# Nanobody design against a DUF6985 protein

A methionine at the very end of the target chain offered the binder both a hydrophobic side chain to pack against and a backbone to hydrogen-bond with. The target was a DUF6985 domain-containing protein from Coriobacteriia, possibly a single domain of it, and the binder was a 116-residue nanobody. All structures and binding changes here were computational predictions, not measurements.

Target sequence: MSKVDKTIWGRKLQLKVIYDCFEDEKIAPSQEKALSSFLGDCPEVELSLASLKNYCEKHSAGKIKADDIDNVYKYVVPRSIFVMRKPKGAVALLCDFKFDIEHGIAIVFKDGRLESITTQNAVM

Starting nanobody: QVQLVESGGGLVQPGGRLRLSCAASGFTSSINFMQWYRQSPGTERELVAAIIWRSGSTDYGDSVKGRFTISRDNAKTTVYLEMNSLKPEDTATYYCSAFNLEGLYWGRGTQVTVSS

Numbering runs sequentially along each chain, without an antibody scheme. At the start, binder Phe33, Tyr37 and Phe99 surrounded that methionine, Met124. The framework covered target Phe22 and formed salt bridges with Asp20 and Lys86. CDR2 met target Glu102 and His103, while CDR3 lay across the target strands bearing Lys16, Arg79, Phe82 and Leu94. The binder also had a Glu102 of its own.

## Round 1: S55D+N100S+L101S

Against the starting baseline, S55D+N100S+L101S was predicted to leave the nanobody a far poorer binder. Binder Ser55 had hydrogen-bonded to target Glu102, Asn100 had grazed target Ile18, and Leu101 had rested on target Arg79. The variant could not be placed reliably. Charge repulsion at Asp55 and lost leucine packing were both plausible causes.

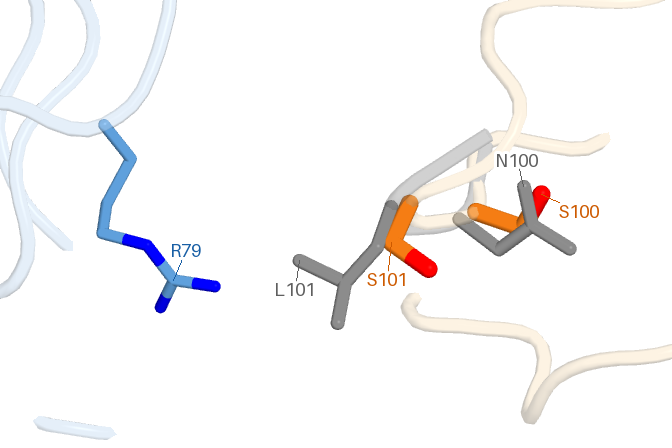
L101S and N100S laid onto the earlier pose near target Arg79, with old side chains gray, new ones orange and target residues blue. These views use one predicted model apiece and draw its polar contacts as dashes; the text goes by what most predictions agree on, which may be fewer bonds.

## Round 2: Q35Y+L101A+G103W

Carrying Q35Y+L101A+G103W, the nanobody was predicted to bind far worse than the baseline. Alanine shortened the side chain that had met target Arg79, while large rings replaced binder Gln35, near target Asn121 and Met124, and Gly103, near target Met1 and Ile18. No dependable complex emerged to distinguish crowding from lost packing.

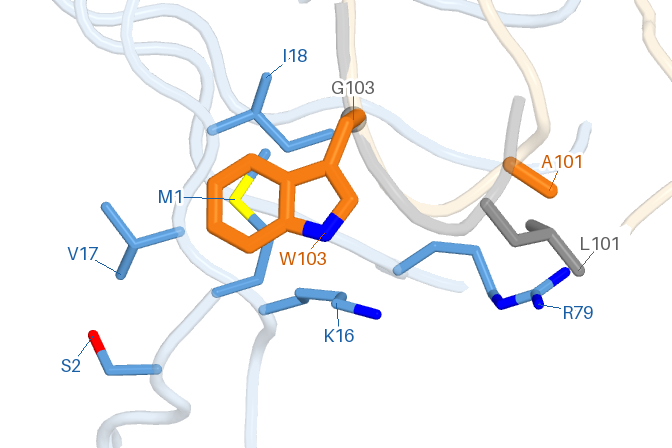
L101A and G103W on the earlier pose, with target Met1, Lys16, Ile18 and Arg79.

## Round 3: S55Q+E102Y+G103S

Variant S55Q+E102Y+G103S was modelled as a severely compromised binder. It removed the acid that had paired with target Lys16, replaced the serine bonded to target Glu102, and added a side chain near target Ile18. Its binding mode was uncertain, and no single substitution could be blamed.

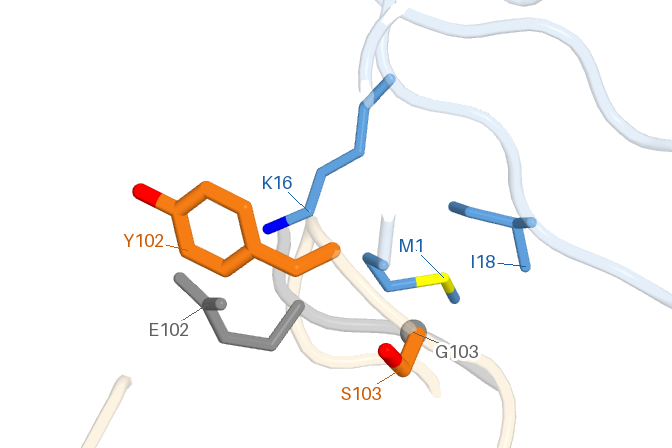
E102Y and G103S on the earlier pose, with target Met1, Lys16 and Ile18.

## Round 4: S55G

For the S55G variant, binding was expected to be stronger than the baseline's. Binder Ser55 had hydrogen-bonded to target Glu102, and glycine kept a bond to it through the backbone. Glycine's flexibility may have helped CDR2 turn around the acidic side chain. S55G was carried forward.

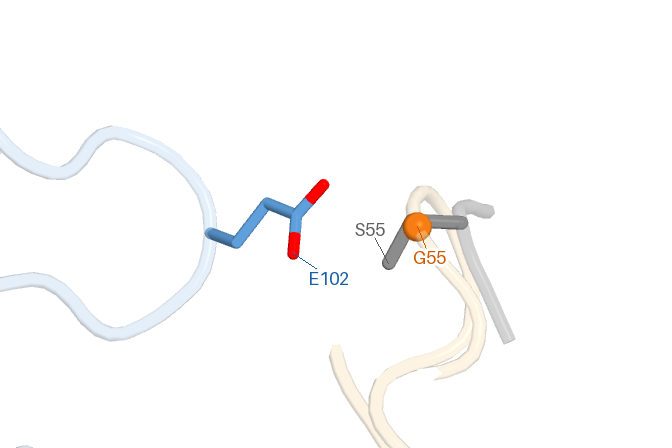
S55G beside target Glu102.

## Round 5: N32Y+R54H+E102D

Placed in the baseline, N32Y+R54H+E102D shifted predicted binding sharply for the worse. The original residues had made only glancing contact: Asn32 with target Gln120, Arg54 with target Ile101 and Glu102, and binder Glu102 with target Lys16 and Ile18. The variant had no trustworthy placement, and such light contacts did not explain why.

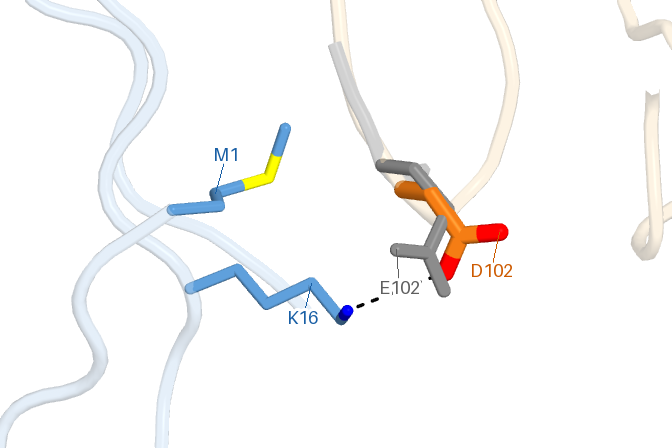
Binder E102D with target Met1 and Lys16.

## Round 6: F33L

Against the baseline, F33L was predicted to make the nanobody a better binder. Leucine lay against target Asn121 and Met124, just as phenylalanine had. The smaller side chain may have fitted more comfortably, though the unchanged partners left the reason open. F33L joined S55G in the baseline.

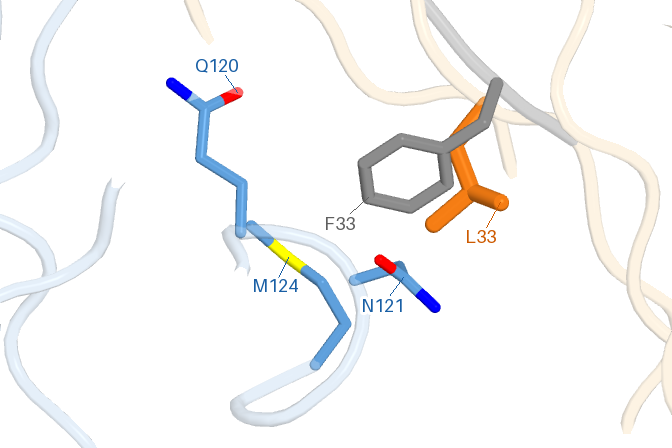
F33L with target Gln120, Asn121 and Met124.

## Round 7: R54D

With R54D, the nanobody was computed to bind much worse than the baseline. Binder Arg54 had only brushed target Ile101 and Glu102, yet the variant found no convincing position. Reversing the charge probably set up repulsion with target Glu102, which would not require close contact.

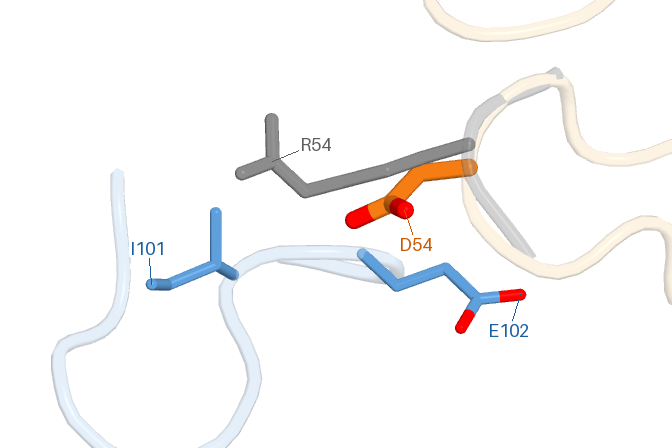
R54D on the earlier pose, with target Ile101 and Glu102.

## Round 8: G56I+S57H+L104V

Variant G56I+S57H+L104V behaved in the prediction as a badly compromised binder. Binder Gly56 had skirted target Glu102, Ser57 had hydrogen-bonded to it, and Leu104 had leaned on target Phe82. The new complex was unresolved. Added bulk in CDR2 or valine's shorter reach could each have contributed.

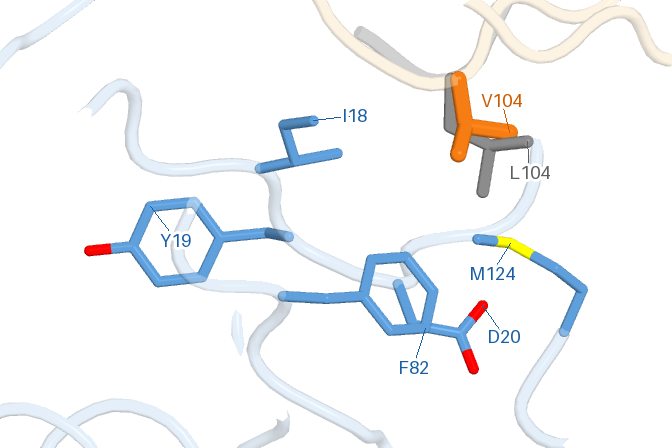
L104V on the earlier pose, with target Ile18, Asp20, Phe82 and Met124.

## Round 9: F99Q+L101I

For F99Q+L101I, expected binding was far weaker than the baseline's. Binder Phe99 had covered target Leu94 and Met124, while Leu101 had touched target Arg79 and Leu94 and made a backbone hydrogen bond to Ser80. No reliable arrangement remained. Glutamine may have suited the hydrophobic patch poorly, but isoleucine's different branching could also have mattered.

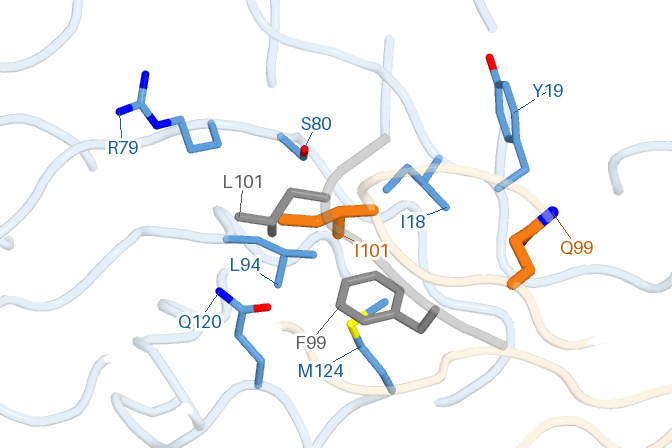
L101I and F99Q with target Arg79, Ser80, Leu94 and Met124.

## Round 10: L33Q+R54S+L101H

Introduced into the baseline, L33Q+R54S+L101H shifted predicted binding favorably. Binder His101 kept leucine's contacts with target Arg79 and Leu94, and both packed against and hydrogen-bonded to Ser80. Gln33 still met target Asn121 but no longer Met124, and Ser54 only grazed target Glu102, to which binder Ser57 gained a backbone hydrogen bond.

Histidine's polar ring plausibly suited this partly polar surface, although its contribution was not isolated. All three substitutions were carried forward.

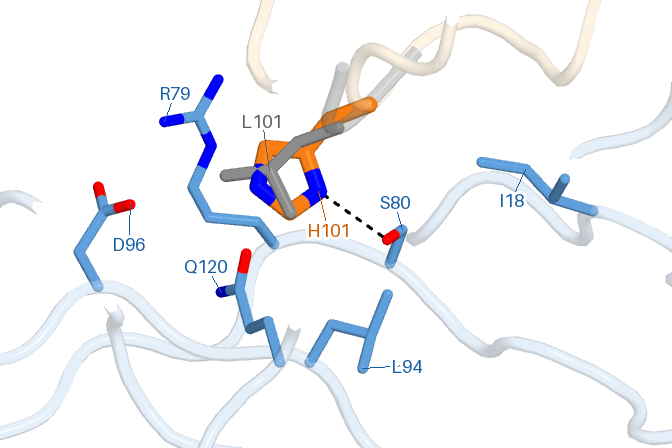
L101H with target Arg79, Ser80, Leu94, Asp96 and Gln120.

## Round 11: H101P

Relative to the new baseline, H101P was predicted to yield a much poorer binder. Proline removed the ring that had engaged target Arg79, Ser80 and Leu94, and the variant could not be positioned with confidence. Proline also restricts the backbone and donates no hydrogen bond, so it may have distorted CDR3.

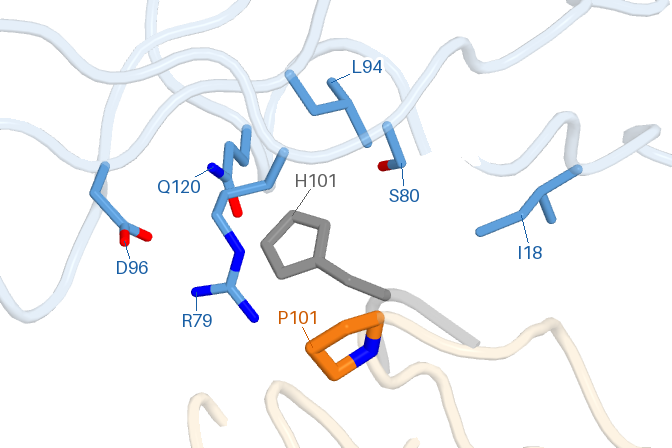
H101P on the earlier pose, with target Arg79, Ser80 and Leu94.

## Round 12: F99A+N100V+E102G

Carrying F99A+N100V+E102G, the nanobody was expected to bind far worse than the baseline. Phe99 had sat against target Ile18, Leu94 and Met124, Asn100 had brushed Ile18, and binder Glu102 had formed a salt bridge with target Lys16. No clear binding mode survived, perhaps because the ring and the charge were removed together.

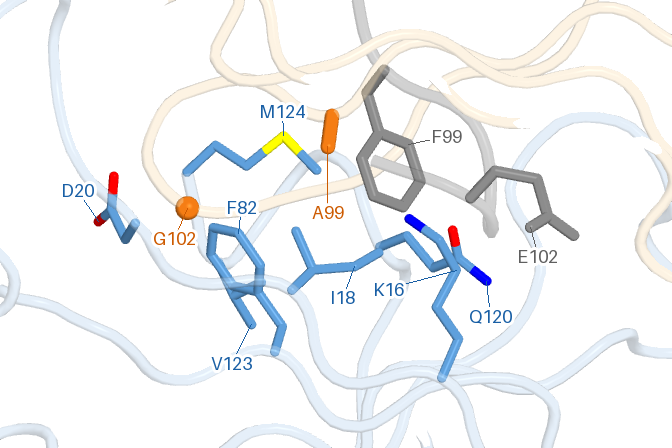
F99A and E102G with target Lys16, Ile18, Phe82 and Met124.

## Round 13: Q33A

Variant Q33A was modelled as a greatly weakened binder. Binder Gln33 had rested against target Asn121, and the alanine variant lacked a credible placement. Since phenylalanine, leucine and glutamine had all reached that residue, a methyl group was probably too short to fill the space.

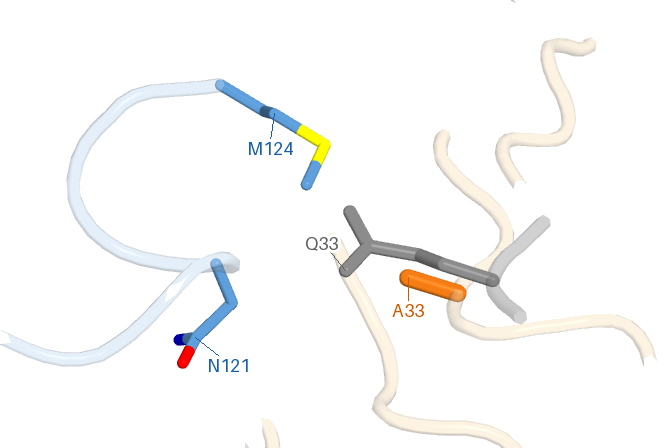
Q33A with target Asn121 and Met124.

## Round 14: I31P+I52Y

For I31P+I52Y, binding was predicted to be stronger than the baseline's. Binder Tyr52 preserved isoleucine's packing with target Glu102 and His103 and hydrogen-bonded to Asn121, which isoleucine had only leaned on. Position 31 had no consistent target contact before or after.

Elsewhere, binder Tyr37 gained packing with target Met124 and Glu44 with target Lys86, and the Gly55 backbone bonded to target Glu102. Binder Gln33 lost its packing with target Asn121, Phe99 its packing with target Ile18, and Arg45 a salt bridge to target Glu25. Tyrosine's ring and hydroxyl offered the more direct explanation, but proline might have shaped CDR1. Both were kept.

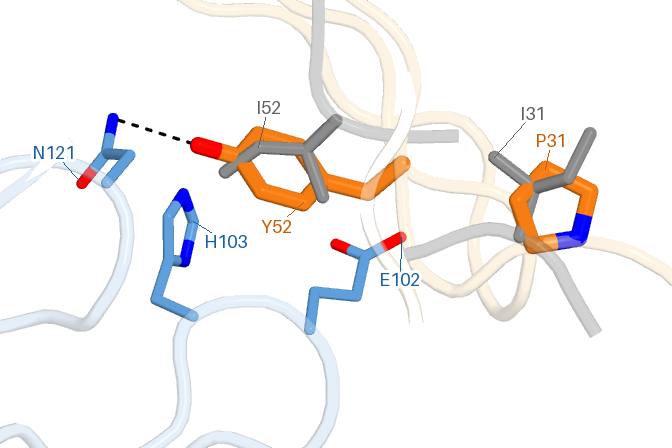
I52Y and I31P with target Glu102, His103 and Asn121.

## Round 15: H101D

Against the baseline, H101D was predicted to leave a far poorer binder. Binder His101 had nestled against target Arg79, Ser80 and Leu94, with hydrogen bonds to Ser80 and Gln120. Aspartate gave no dependable complex despite the neighboring arginine. It probably could not replace the ring's packing, and target Asp96 may have repelled it.

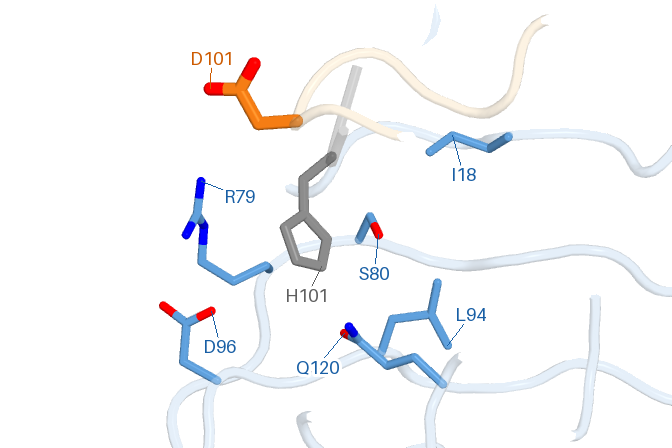
H101D on the earlier pose, with target Arg79, Ser80, Leu94, Asp96 and Gln120.

## Round 16: S54G

With S54G, the nanobody was computed to bind about as well as the baseline. Serine had lightly touched target Ile101 and Glu102, and glycine grazed only the latter, suggesting that the hydroxyl contributed little. Binder Glu102 gained a salt bridge to target Lys16 without evident benefit. The baseline kept Ser54.

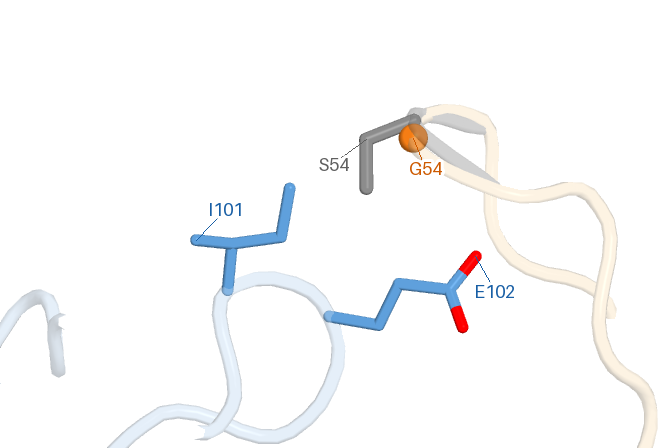
S54G with target Ile101 and Glu102.

## Round 17: G103R

Variant G103R behaved in the model as a heavily compromised binder. Like glycine, arginine merely brushed target Ile18. However, binder His101 lost its packing with target Arg79 and its bond to Ser80, and Ser57 lost its backbone bond to target Glu102. New packing of binder Phe99 with target Ile18, and binder Glu102 with target Lys16, did not compensate. The long side chain may have displaced CDR3.

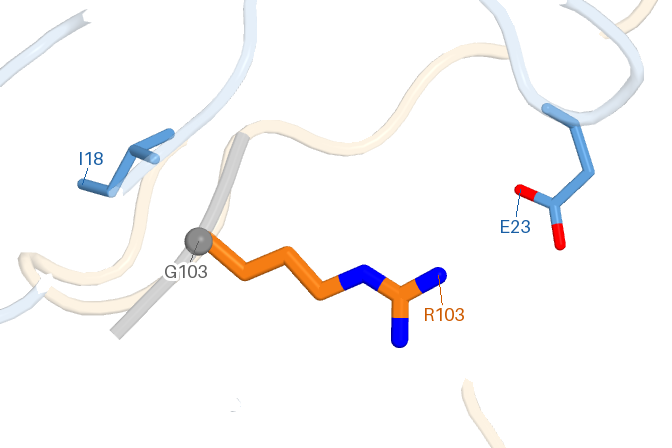
G103R with target Ile18 and Glu23.

## Round 18: G55E+E102R

For G55E+E102R, expected binding was much weaker than the baseline's. The Gly55 backbone had bonded to target Glu102, while binder Glu102 had lain loosely by target Lys16 and Ile18. The variant's placement was uncertain. Each substitution brought like charges together, so either could have caused repulsion.

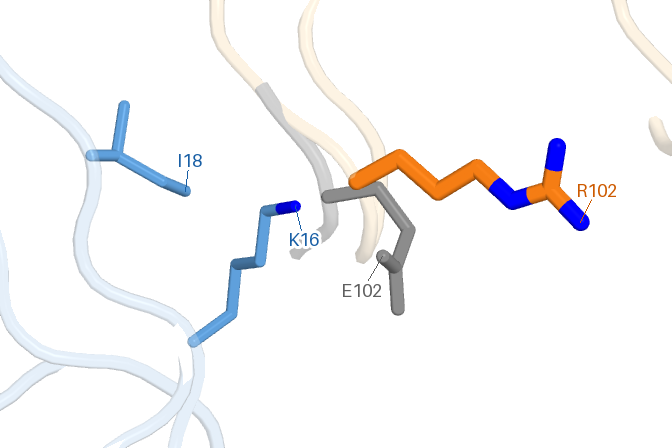
Binder E102R on the earlier pose, with target Lys16 and Ile18.

## Round 19: Y52T+D59E

Placed in the baseline, Y52T+D59E shifted predicted binding strongly for the worse. Binder Thr52 hydrogen-bonded to target Glu102 and still touched His103, but lacked tyrosine's bond to Asn121. Binder Asp59 had bonded to target His103, whereas Glu59 only grazed Asn121.

Binder Phe99 gained packing with target Gln120 and Asn121, but Tyr37 lost its packing with target Met124, Glu44 its packing with target Lys86, and Gly56 its backbone bond to target Glu102. These scattered changes suggested that the nanobody had shifted, and neither substitution was kept.

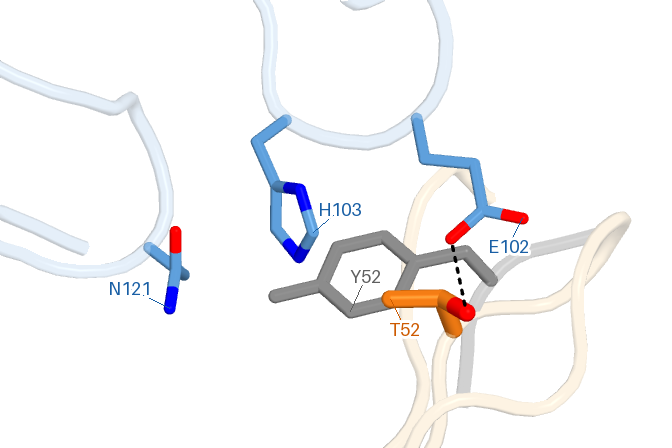
Y52T with target Glu102, His103 and Asn121.

## The resulting design

The best design came from round 14 and carried I31P+F33Q+I52Y+R54S+S55G+L101H. It was predicted to bind far better than the starting nanobody, with a confidently modelled interface.

Final nanobody: QVQLVESGGGLVQPGGRLRLSCAASGFTSSPNQMQWYRQSPGTERELVAAIYWSGGSTDYGDSVKGRFTISRDNAKTTVYLEMNSLKPEDTATYYCSAFNHEGLYWGRGTQVTVSS

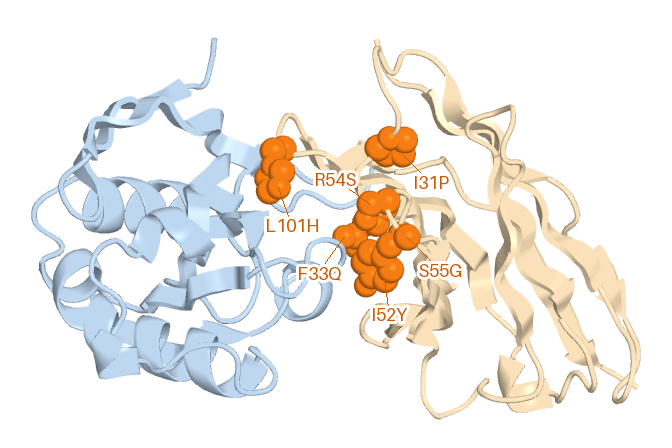
The whole final complex, with the target pale blue, the binder pale orange and side chains that differ from the start as orange spheres.

## What this target wants from a binder

In CDR2, the predictions favored small residues at binder positions 55 to 57, whose Gly-Gly-Ser backbone hydrogen-bonded to target Glu102. Beside them, the best design used a hydrogen-bonding aromatic, Tyr52, to reach target Asn121, and a short acid, Asp59, to engage target His103.

In CDR3, they favored hydrophobic bulk, with Phe99 on target Leu94 and Met124 and Leu104 on target Phe82, although neither was varied alone. Position 101 suited a side chain able to pack and hydrogen-bond, as histidine did. In CDR1, position 33 did best with a medium-sized residue.

The framework contacts were never varied but carried much of the modelled interface: Tyr37 on target Met124, Tyr95 and Trp106 on target Phe22, and Glu44 and Arg45 paired with target Lys86 and Asp20, respectively.

The predictions argued most clearly against alanine at binder position 33, aspartate at 54, proline or aspartate at 101, and arginine at 103. Acids at 55, bulk at 56 and 57, and replacements of binder Glu102 also fared poorly, though these were tried only alongside other substitutions.